Swaps in a minibinder against bacterial ferritin

The target is a bacterial ferritin, a helical iron-storage protein. Its site runs along neighboring helices, where exposed hydrophobic side chains lie among polar and charged ones. All structures and outcomes here are computed predictions, not assay results.

Target sequence: MLSERLLRAMNEQVAKEWYSAGLYKAMEAYCQQEEFPGFANWFKVQAQEELVHGEKFFRFISSVGDRAWVLGITEPRNDYSSLLEMAEYGLSHEKVVTASINNLMDIARQDNNHAAQIMLQWFITEQVEEESSFSLLVRKLKLVEGDGKGLLALDQELGARVFTPPAGFIV

Starting binder, 63 residues: MSPEEIIEKVEKLTDEQLERFFYLADINTDTSKAAESMGDEEAEGAWDYEDWLWDQQMEILNQ

The binder's first helix rests on ferritin's A115, I118, M119 and W122. Its second sets F22 against target H114, Q117 and I118 and makes polar contacts with target N102, D106 and R109. Its third lays W47 and W54 along the target helix from Q121 to S135. This design is the first running best, and swaps carry forward only when a candidate takes its place.

1. D30V with D40E ranks much worse than the start. The aspartates form salt bridges with ferritin's R109 and K95, respectively. Valine cannot make the first, while glutamate keeps the charge for the second but changes its reach. The candidate has no reliable placement, so its new contacts are unknown.

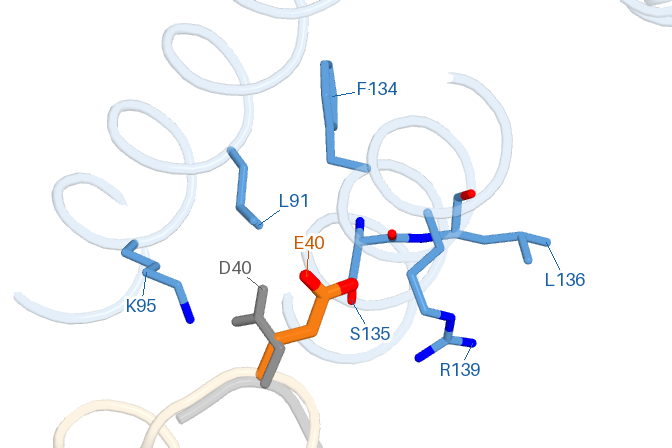
D40E, laid onto the earlier pose near target K95 and R139, with the old side chain gray, the new one orange and target residues blue. The close-ups each come from a single predicted structure, whose polar contacts are dashed; the discussion ignores those that don't recur across predictions.

2. With I7A, F22V and K33D, predicted binding is much weaker, and the binder's position is uncertain. I7 and F22 both cover ferritin's I118, and smaller side chains would bury less of it. K33D also puts an acid where lysine pairs with target D106. Any of these could contribute.

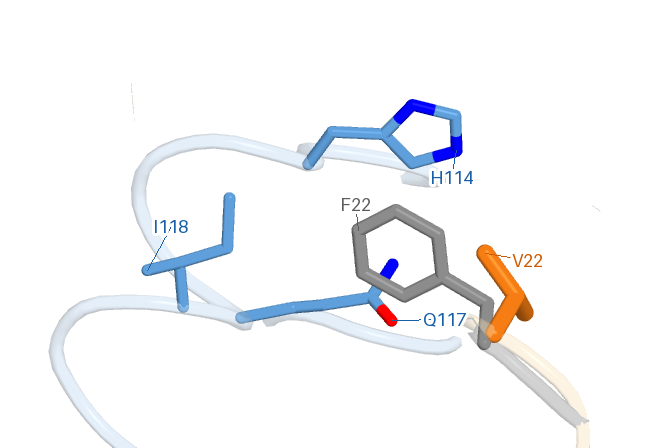
F22V, laid onto the earlier pose beside target H114, Q117 and I118.

3. The combination P3M, D26Q and T29L is computed to be unfavorable. M3 keeps proline's contact with target M119 but loses W122. Q26 trades a salt bridge to target R109 for a hydrogen bond, and the bridge from binder D30 goes too. L29 adds packing against target N102, apparently too little to compensate.

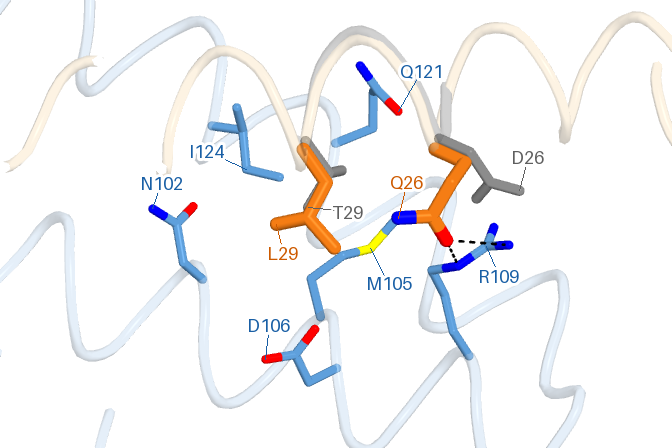
T29L and D26Q among target N102, M105, R109 and I124.

4. V10S, Y23K and D51L together rank much better and give a new running best. In helix 3, an aspartate that only grazes ferritin's T125 and V128 becomes a leucine seated against V128. Replacing a charge with hydrocarbon beside valine plausibly helps, though the swaps are not separated. S10 meets target A115 instead of I118, and position 23 still makes no lasting contact. The binder's N-terminal end also moves from target M119 and W122 to K56 and R59.

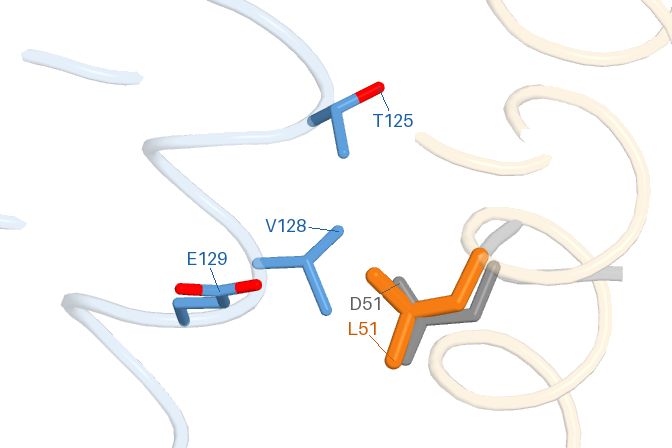
D51L beside target T125, V128 and E129.

5. N28H, T29V and W47H leave the ranking about level, so the running best stands. H28 keeps contact with ferritin's Q121, adds a hydrogen bond to it and reaches T125. Position 29 switches from target I124 to M105. The smaller H47 holds target V128 but gives up E131 and S132, so gains and losses may cancel.

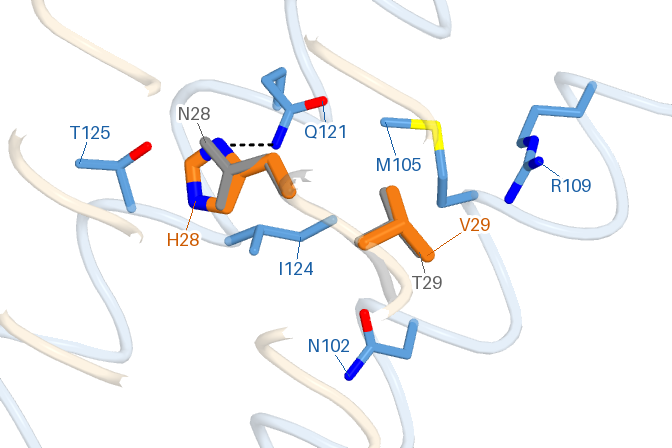
T29V and N28H near target M105, Q121, I124 and T125.

6. Predicted binding is weaker with T29G and K33R. Arginine preserves lysine's salt bridge to target D106 and adds a hydrogen bond to the backbone of N102. Glycine, however, loses threonine's contact with target I124 and tends to loosen helices, making it the likelier cause.

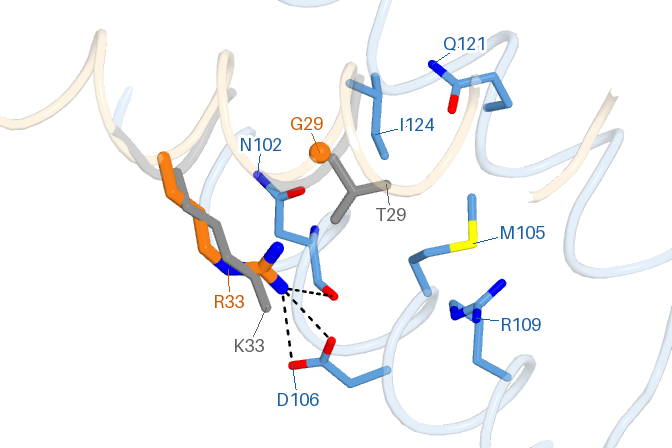
K33R and T29G near target N102, D106 and I124.

7. The candidate carrying S2K, F22V and E41D ranks much worse. Positions 2 and 41 only skim the target before and after. Phenylalanine spans ferritin's H114, Q117 and I118, whereas valine reaches H114 alone, and the binder shifts on the site. Losing that broad ring is a reasonable explanation.

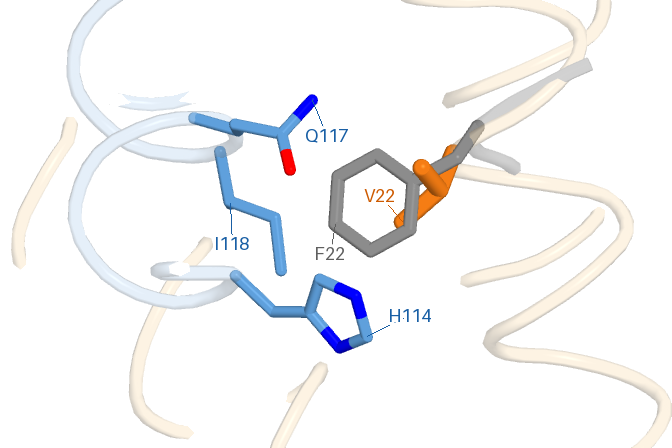
F22V with target H114, Q117 and I118.

8. N28G, K33I and L61M are computed to be strongly unfavorable together. M61 meets target I118 as leucine does, but G28 leaves target Q121, and I33 loses both target N102 and the salt bridge to D106. Binder S32 also drops its hydrogen bond to target N102, suggesting that this stretch of helix 2 loses its grip.

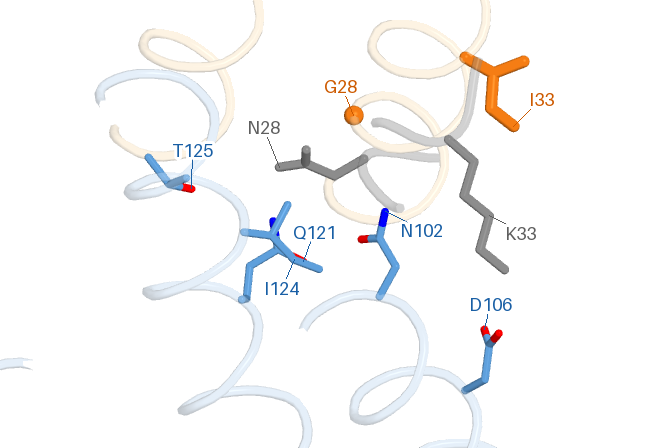
K33I and N28G near target N102, D106 and Q121.

9. F22L, E41A and L61K make predicted binding much weaker, with no dependable pose to inspect. In the running best, F22 and L61 both touch ferritin's I118, while E41 hardly reaches its R139. Removing a ring and introducing a charge around one hydrophobic patch may be the trouble.

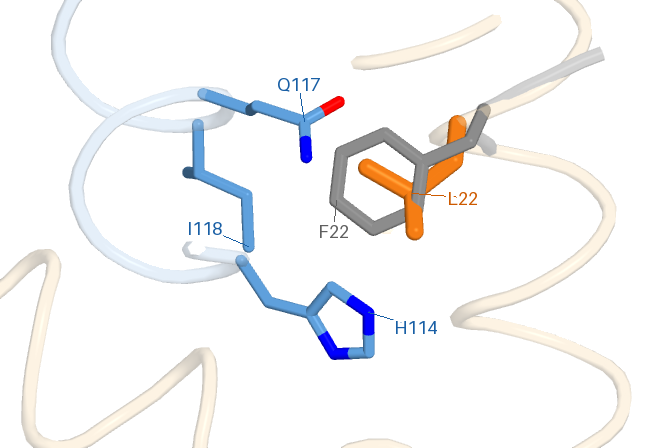
F22L with target H114, Q117 and I118.

10. Pairing F21I with W47I ranks much worse, and the binder cannot be placed with confidence. F21 lies against target I118, and W47 covers target V128, E131 and S132. Isoleucine remains hydrophobic, but its short, branched shape probably cannot cover the same surfaces.

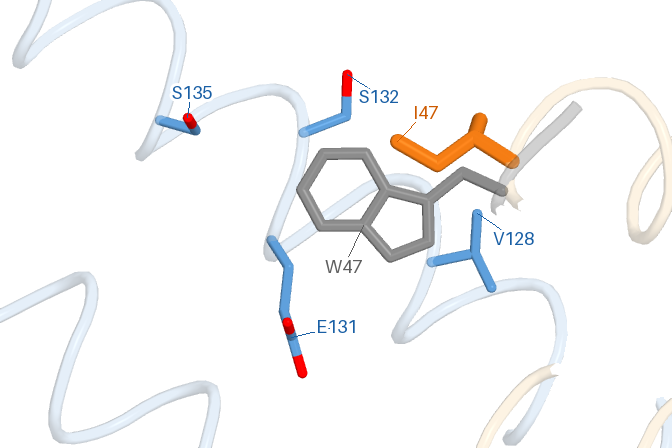
W47I beside target V128, E131, S132 and S135.

11. For F21Y, D26W and W54I, predicted binding is much weaker. Y21 only brushes target I118, where phenylalanine sits closely. W26 gains a hydrogen bond to target Q117 but forfeits the R109 salt bridge, and I54 keeps target Q121 and T125 while losing W122. The cost cannot be divided among them.

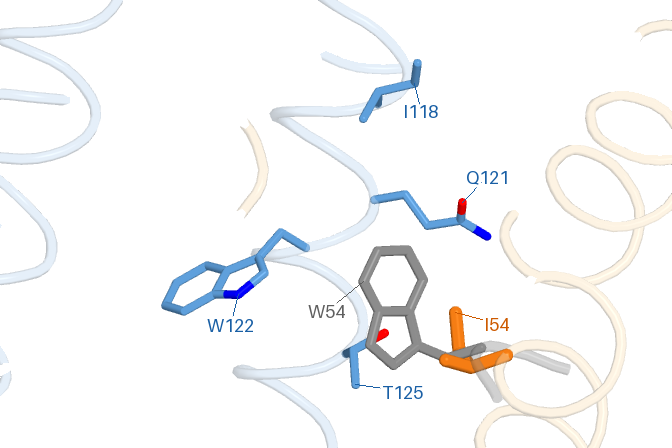
W54I beside target Q121, W122 and T125.

12. The set A25L, T29V and E50Q is computed to be favorable and joins the running best. Alanine scarcely reaches ferritin's Q121, whereas leucine fits among M105, R109, Q117 and Q121, probably filling unused space. V29 again moves from target I124 to M105, and Q50 keeps glutamate's contact with target V128 without the charge. Binder E36 also gains a hydrogen bond to target N102 and moves clear of the like-charged E131, which may help.

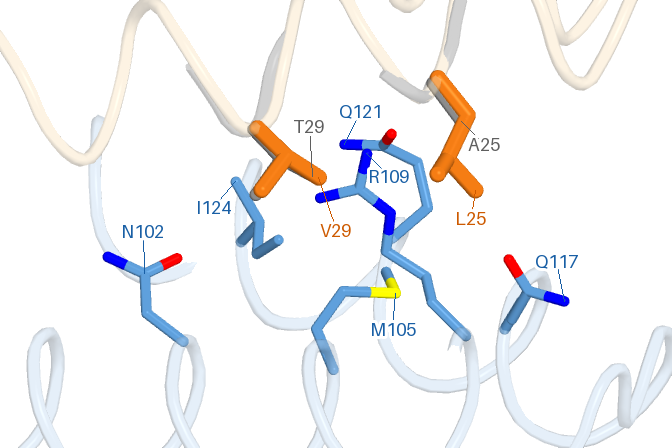
T29V and A25L among target M105, R109, Q117 and Q121.

13. M1L, P3S and F22L rank worse as a group. The backbone hydrogen bond from position 1 moves from target K56 to W122. S3 hydrogen-bonds to target K56 and touches W122, replacing proline's packing against K56, R59 and F60. L22 retains target H114 but loses Q117. Either the rearranged tip or the missing ring could be responsible.

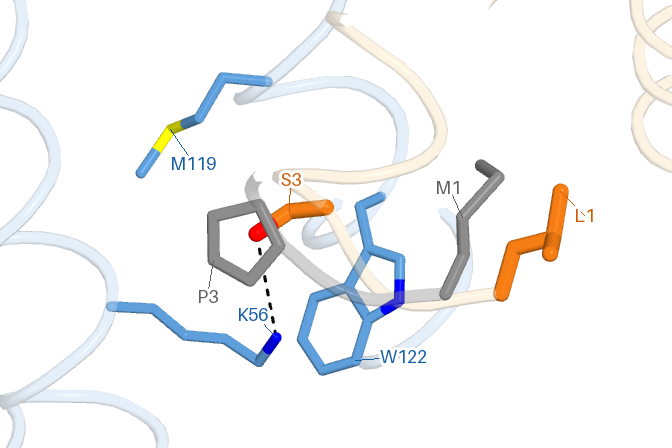
P3S and M1L near target K56, M119 and W122, with the old binder laid onto the new pose.

14. S10M plus E36K is computed to be strongly unfavorable. Position 10 moves from target A115 to I118, and the binder's tip loses contacts with target K56 and R59. K36 gives up glutamate's hydrogen bond to target N102 and only grazes A99. The charge reversal may matter, but so may the added bulk in helix 1.

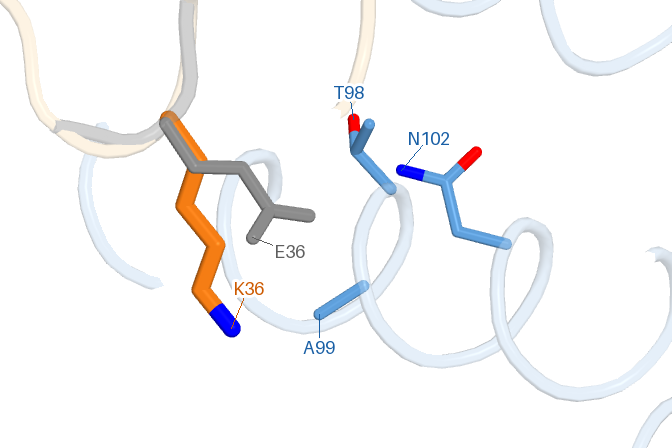
E36K near target T98, A99 and N102.

15. Predicted binding weakens with S32T, W47Y and L51F. T32 exchanges serine's hydrogen bond to target N102 for contact with I124. Y47 hydrogen-bonds to target E131 but covers less of the helix than tryptophan, losing S135. F51 spreads from target V128 onto T125 and E129, which seemingly does not offset those losses.

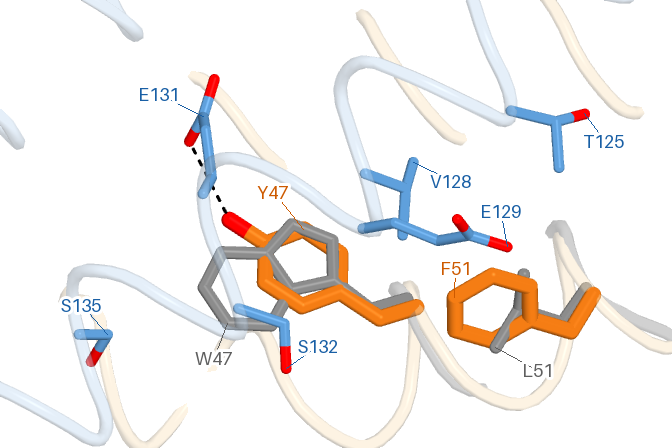
W47Y and L51F along target T125, V128, E129, E131 and S135.

16. L18K with N28H ranks better and becomes the running best. Asparagine rests against ferritin's Q121 alone, while histidine also covers I124 and T125 and hydrogen-bonds to T125. K18 loses leucine's contact with target H114, and the binder's tip returns to target M119 and W122. Histidine is the more visible explanation, and W47H may have masked its benefit in candidate 5, but neither candidate isolates it.

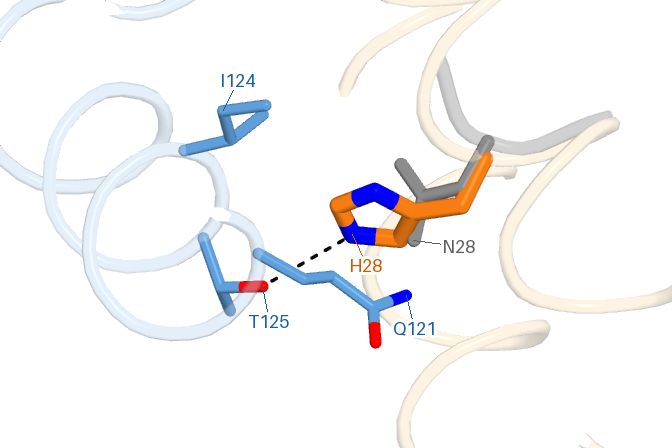
N28H beside target Q121, I124 and T125.

Candidate 16 is the overall best, carrying V10S, L18K, Y23K, A25L, N28H, T29V, E50Q and D51L. It ranks much better than the start, and its interface is predicted with confidence.

Final binder: MSPEEIIEKSEKLTDEQKERFFKLLDIHVDTSKAAESMGDEEAEGAWDYQLWLWDQQMEILNQ

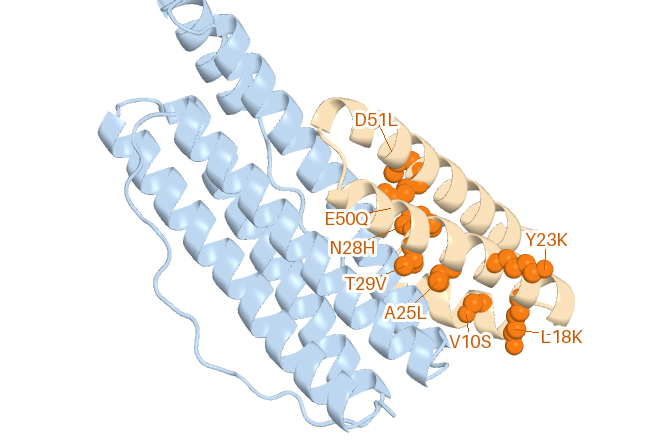
The final complex, with ferritin pale blue, the binder pale orange and side chains that differ from the start as orange spheres.

Because the swaps come in groups, preferences at single positions remain inferences. The predictions favor broad hydrophobic cover of ferritin from H114 to S132. Binder F21 and F22 supply rings around target I118, W54 lies over target Q121, W122 and T125, and W47 joins the uncharged Q50 and L51 around target V128. In helix 2, they favor leucine at 25 and valine at 29 against target M105, with histidine at 28 packing and hydrogen-bonding to target T125.

Around that core, the predictions favor matched polar partners: binder acids at 26 and 30 for target R109, lysine at 33 for target D106, acids at 40 and 44 for target K95 and R139, and hydrogen bonds from 32 and 36 to target N102. They argue against shrinking the binder's aromatic side chains, most consistently F22, against putting glycine in the contact face of helix 2, and against removing or reversing the charges that pair with the target.